Interviewer: We start with an 85-residue minibinder against a DUF2442 domain-containing protein from the FCB group.

Target: MDNGEIREALLRGYDKVRWLDEAKRLECHRPSILDIRFDESHMHVYLDDDRGISVPLRWYPRLYFGSPEDRADWELWCHESEDVYDVIAWETLDEHIRLESLLAGRASRESVTSIRRWLKGERLYEVYDE

Starting binder: GISLEEAKKKVNKFEKKILKKAKEEFKKASEDIYDDIVDESFKIVMSYMNYKMKDLKKDPEYKEYKEKLKKETMASLKELRDEAR

This is the structural model for those sequences.
């Protein structure tokens, strides 16, 4: 794509964006999570509004102490509405993280005691089991 | 193992227990931790379902029940949260 084609593509994108505020006034739109990737130290979350959020894995001990295979085994859920994927869930790790928490910069609030129990093989529900 | 219907019954009973505990926690908590109560309660219910239904995941009704539980538990937690405000 040459420079003239790149400029026209950017102008088309800008034209759509400059009208977006009016569309928001007529209906609510919240971003969906599209994809998640990991490196050694961070989780990178990509949104359908072209934003990316990177958070340290150490903020989420279940991810940090989990295996790379368990971290990669995520699925996306809809929480607030049927078409907005705003929750990441790890069934094997008994963890979920809401997009709202990532946007707010909130780390896990799980206690050290709870994490130690999990590392010993105890399951989250066992505190409340019948 | 247990049947899918037995597992559903146990999971629904456990959900009711957790919702009752969440209601009590909302009454005692400041509003700034309400969403943490929702998130933790939801996570506990889903962890129990995963345990009770670990051998039932290939049943065609499993996916339907899982989606129903996710939606209904979260809706119930939000309702309890809103009643506490």
């Amino acid at each position: 794509m040459d420079n003239g084609e790149i400029r026209e593509a950017l102008l088309r994108g800008y034209d759509k964006v400059r009208w977006l505020d009016e569309a928001k006034r007529l209906e609510c739109h919240r971003p969906s999570i599209l994809d998640i990737r990991f490196d050694e130290s961070h989780m990178h979350v990509y949104l359908d509004d072209d934003r990316g959020i990177s958070v340290p894995l150490r903020w989420y001990p279940r991810l940090y102490f989990g295996s790379p295979e368990d971290r990669a085994d995520w699925e996306l859920w809809c929480h607030e509405s049927e078409d907005v994927y705003d929750v990441i869930a790890w069934e094997t790790l008994d963890e979920h993280i809401r997009l709202e928490s990532l946007l707010a910069g909130r780390a896990s609030r799980e206690s050290v005691t709870s994490i130690r129990r999990w590392l010993k093989g105890e399951r989250l529900y066992e505190v409340y089991d019948e | 193992g247990i049947s899918l219907e037995e597992a559903k019954k146990k999971v629904n009973k456990f959900e009711k227990k957790i919702l009752k505990k969440a209601k009590e926690e909302f009454k005692k908590a400041s509003e700034d931790i309400y969403d943490d109560i929702v998130d933790e309660s939801f996570k506990i219910v889903m962890s129990y379902m995963n345990y009770k239904m670990k051998d039932l995941k290939k049943d065609p009704e499993y996916k339907e029940y899982k989606e129903k539980l996710k939606k209904e538990t979260m809706a119930s937690l939000k309702e309890l949260r809103d009643e506490a405000r």

How does it sit?

Designer: All structures and binding changes here are computed predictions, not observations. The binder's first helix lies against target Y125 and Y128. Its second runs along target R109, R98, H96 and W77, also meeting those tyrosines. Its third reaches target E75, W77, H79 and E80.

Interviewer: What happens with I18T in the first helix and E40I in the second?

Designer: The variant ranks worse than the start. I18 rests against target Y128, while E40 only grazes target L124. Threonine offers less nonpolar surface, but the variant has no reliable placement, and neither change can be blamed alone.

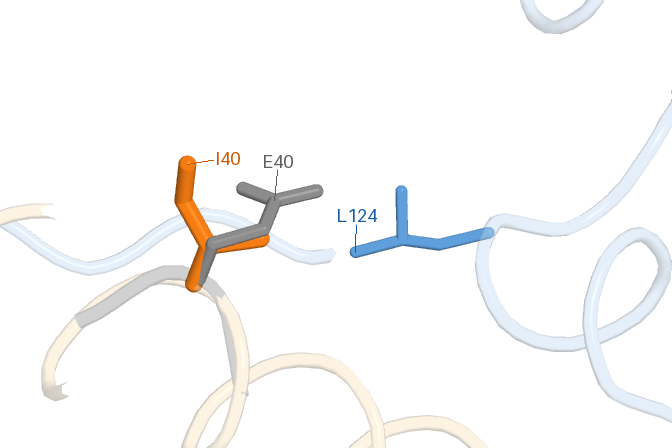
E40I near target L124, overlaid on the earlier pose, with the old side chain gray, the new orange and target residues blue. In every panel, a dashed line is a polar contact in that particular model; some don't hold up in repeat predictions, and the text doesn't count them.

Interviewer: And D36Y with Y51M, both in the second helix?

Designer: They are predicted to destabilize the complex greatly. D36 forms a salt bridge with target R109, and Y51 leans on target Y125. Losing the charge or the ring could matter, but the new pose is too uncertain to say.

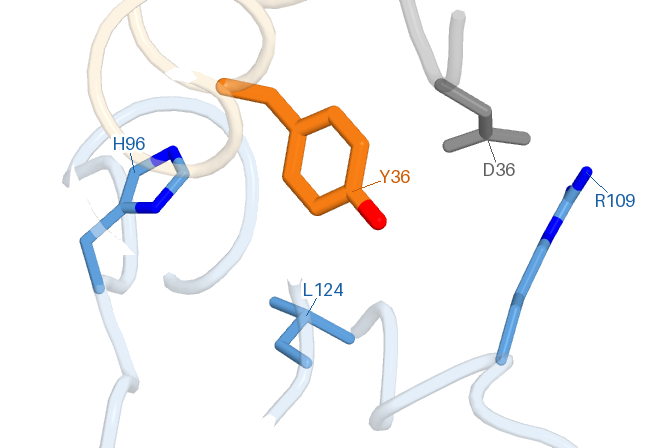
D36Y overlaid on the earlier pose, with target H96, R109 and L124.

Interviewer: What about I44S, midway along that helix?

Designer: It ranks far worse. I44 nestles against target L124 and Y128, and small, polar serine probably cannot cover that hydrophobic patch. No dependable pose emerges.

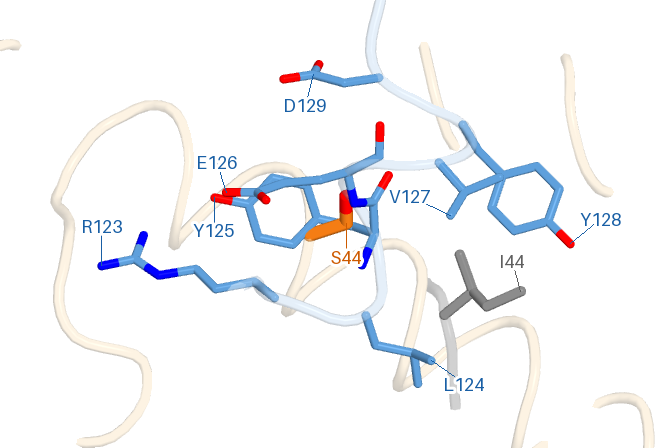
I44S overlaid on the earlier pose, beside target R123 through D129.

Interviewer: How does K13F fare in the first helix?

Designer: It is computed to be strongly unfavorable. K13 has no consistent contact with the target and the variant's placement is uncertain, so contacts don't explain this.

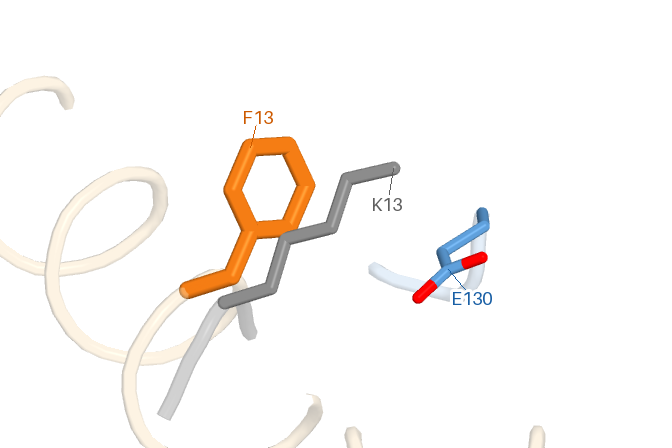
K13F overlaid on the earlier pose, with target E130.

Interviewer: And Y51G?

Designer: That ranks worse, with no trustworthy pose. Glycine removes the ring lying against target Y125 and tends to loosen helices; either could contribute.

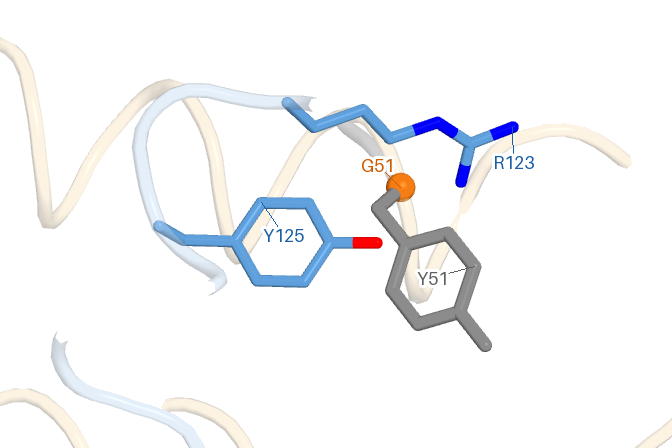
Y51G overlaid on the earlier pose, with target R123 and Y125.

Interviewer: What does F42L do in the second helix?

Designer: The change is predicted to destabilize the complex severely. F42 sits against target W77 and H96. The variant cannot be placed reliably, but I infer that those rings prefer a broad aromatic face to branched leucine.

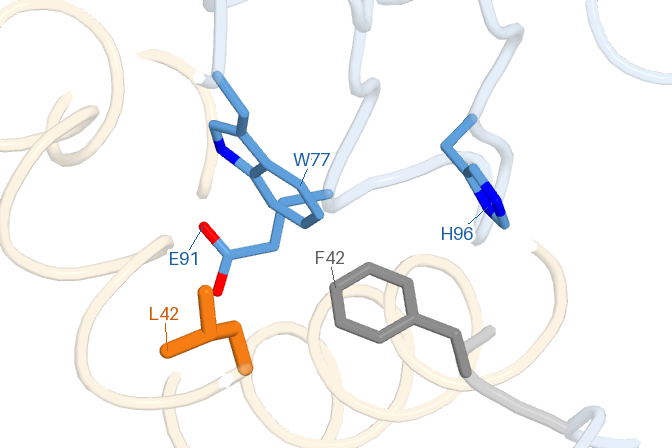
F42L overlaid on the earlier pose, with target W77, E91 and H96.

Interviewer: And S47P, further along?

Designer: It ranks much worse and leaves the pose unresolved. Proline lacks the hydroxyl suited to serine's hydrogen bond with target D94, and may also kink the helix.

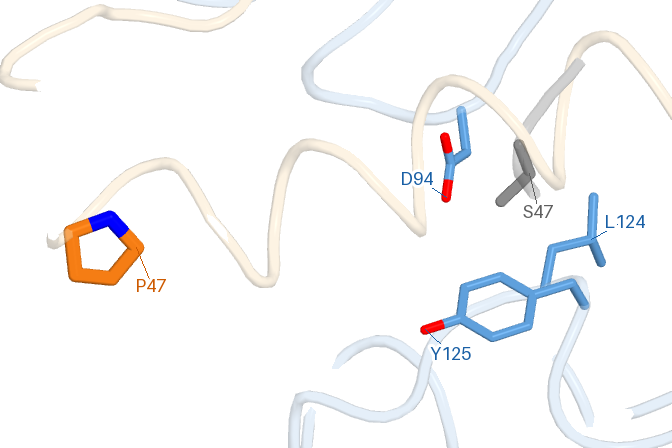
S47P overlaid on the earlier pose, with target D94, L124 and Y125.

Interviewer: What about Y51H together with K70V in the third helix?

Designer: The pair is predicted to stabilize the complex greatly, and becomes the current lead. H51 keeps a ring against target Y125 and adds a hydrogen bond to it. V70 touches target W77, as lysine did, plus H79. The binder also shifts: F14 meets target D129, D35 meets target R106, and S47 hydrogen bonds to the backbone of target Y125. Both changes look chemically suitable, but their shares can't be separated.

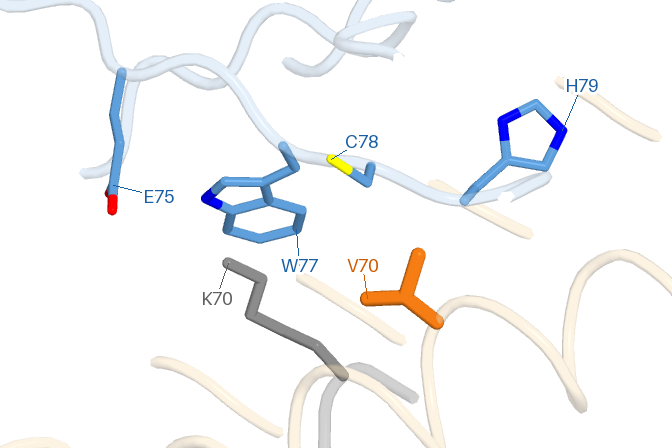
K70V with target E75, W77, C78 and H79.

Interviewer: On that lead, how does S47Q do?

Designer: It is computed to be highly unfavorable. Serine hydrogen bonds to target D94 and the Y125 backbone while fitting against L124 and Y125. Glutamine keeps only D94, bonding to its backbone, and binder F14, K43 and N50 lose contacts too. The site seems too tight for a longer side chain.

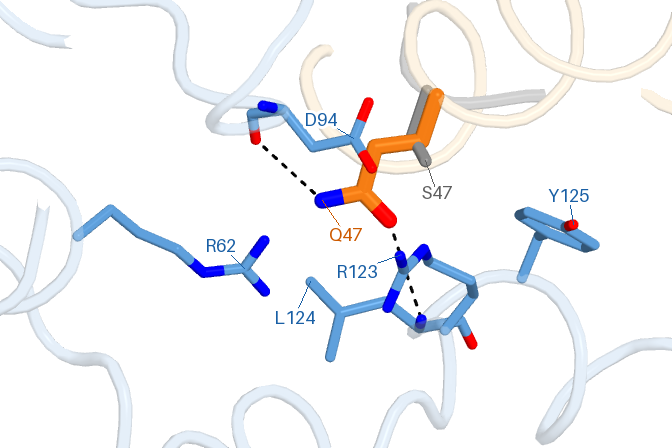
S47Q with target R62, D94, R123, L124 and Y125.

Interviewer: And its neighbor, with Y48D?

Designer: That variant ranks far below the current lead, without a credible pose. Y48 lies against target Y125. Aspartate gives up the ring and may bring negative charge near target D129.

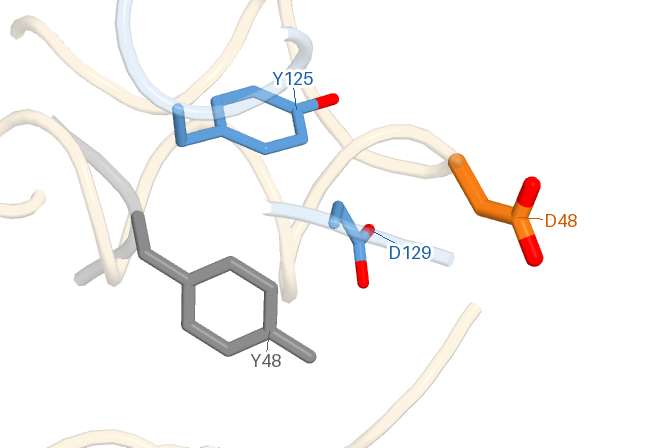
Y48D overlaid on the earlier pose, with target Y125 and D129.

Interviewer: What about I44E with H51K?

Designer: Together they are predicted to destabilize the complex sharply. Charges replace both the isoleucine against target L124 and Y128 and the histidine bonded to target Y125. The pose is uncertain and the effects inseparable, though the result fits I44S in suggesting that position 44 should stay hydrophobic.

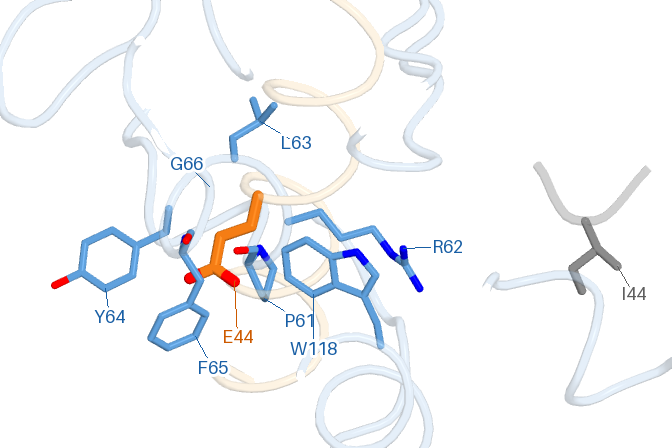
I44E overlaid on the earlier pose, with target P61 through G66 and W118.

Interviewer: How does M74Y fare in the third helix?

Designer: It ranks better and becomes the current lead, keeping H51 and V70. Methionine touches target H79 and R98; tyrosine holds those and reaches V87, plausibly filling the space more fully. Elsewhere, binder D35 swaps its salt bridge from target R106 to R98, D36 pairs with R106, and I44 loses target L124, so the gain may not be purely local.

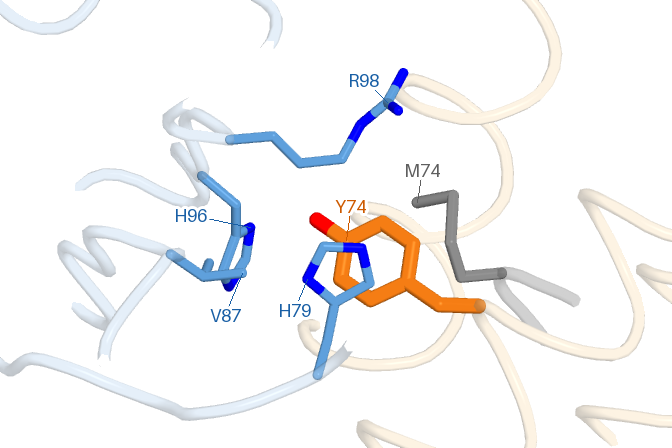
M74Y with target H79, V87, H96 and R98.

Interviewer: And K43M in the second helix?

Designer: It is computed to be very unfavorable. Lysine forms a salt bridge with target E95 and touches L124. Methionine fits against E95, H96 and L124 but cannot pair charges, and binder D36 loses its bridge to target R106. Extra packing apparently doesn't repay the lost electrostatics.

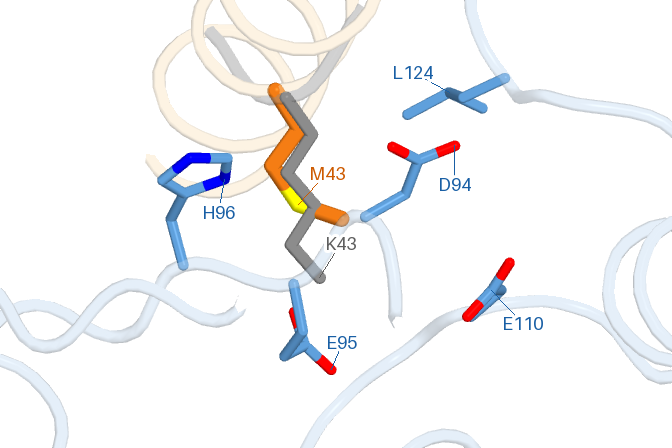
K43M with target D94, E95, H96, E110 and L124.

Interviewer: What about Y62F in the binder's third helix?

Designer: It ranks about the same, so the lead keeps tyrosine. Y62 just brushes target E91, and phenylalanine makes no lasting contact, although binder I44 regains target L124. The hydroxyl seems to matter little.

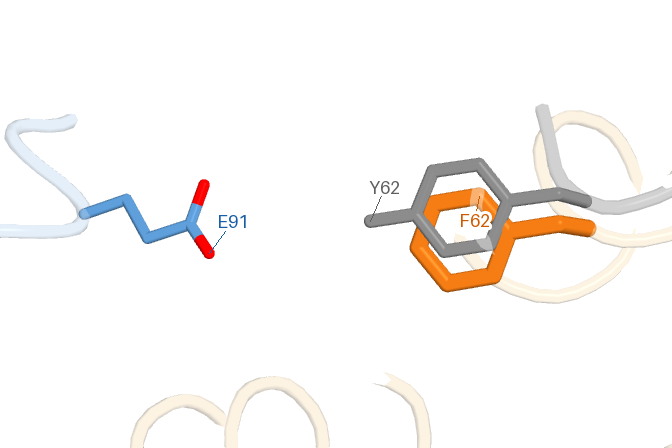
Y62F with target E91.

Interviewer: And D35E in the second helix?

Designer: This is computed to be favorable and joins the current lead. Both acids bridge to target R98 while sitting near the like-charged E100. Aspartate's backbone hydrogen bond to target R106 gives way to packing against that arginine. The extra methylene may let the acid sit more comfortably.

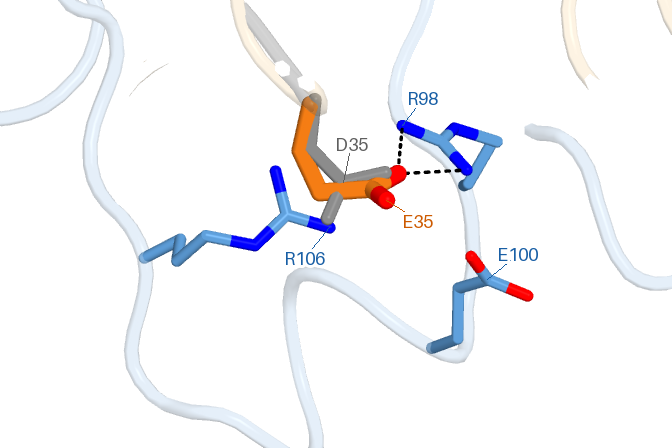
D35E with target R98, E100 and R106.

Interviewer: How about M49R, in the same helix?

Designer: It ranks far worse. M49 has no regular target contact and the variant has no reliable pose, so contacts offer no explanation. Arginine might disturb the binder's own packing.

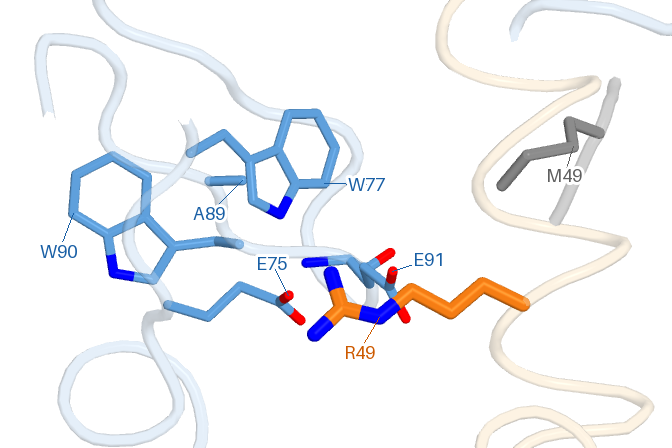
M49R overlaid on the earlier pose, with target E75, W77, A89, W90 and E91.

Interviewer: Which design comes out best overall?

Designer: The one carrying D35E, Y51H, K70V and M74Y. It ranks far better than the start, and its predicted interface is confident.

Final binder: GISLEEAKKKVNKFEKKILKKAKEEFKKASEDIYEDIVDESFKIVMSYMNHKMKDLKKDPEYKEYKEKLVKETYASLKELRDEAR

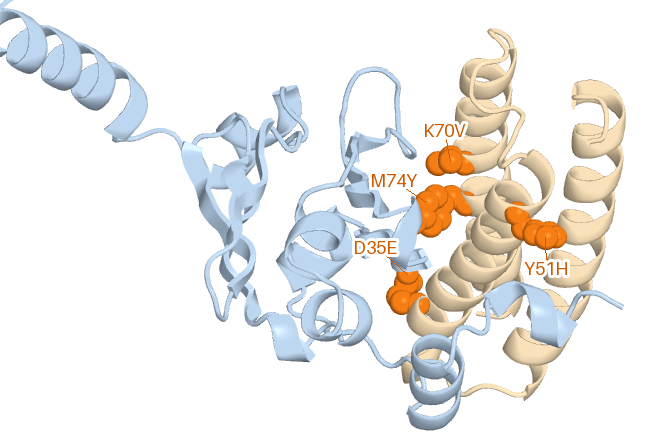
The whole final complex, with the target pale blue, the binder pale orange and side chains that differ from the start as orange spheres.

Interviewer: So what does this target want from a binder?

Designer: The predictions favor covering its exposed rings. Around target Y125 and Y128, that means hydrophobic I44, aromatic Y48 and a ring at 51, supported by binder F14 and I18. Target W77 and H96 suit aromatic F42, while the H79 and V87 patch suits tyrosine at 74. Histidine at 51 and valine at 70 are favored as a pair.

Among polar positions, the predictions favor small serine at 47 beside target D94, positive K43 facing target E95, and glutamate at 35 by target R98 and R106. Binder D36 and D39 also pair with target arginines.

They argue against shrinking or charging the hydrophobic contacts, putting proline or glutamine at 47, and trading K43's charge for packing. Even positions without steady target contact need care, since phenylalanine at 13 and arginine at 49 are each predicted to destabilize the complex greatly.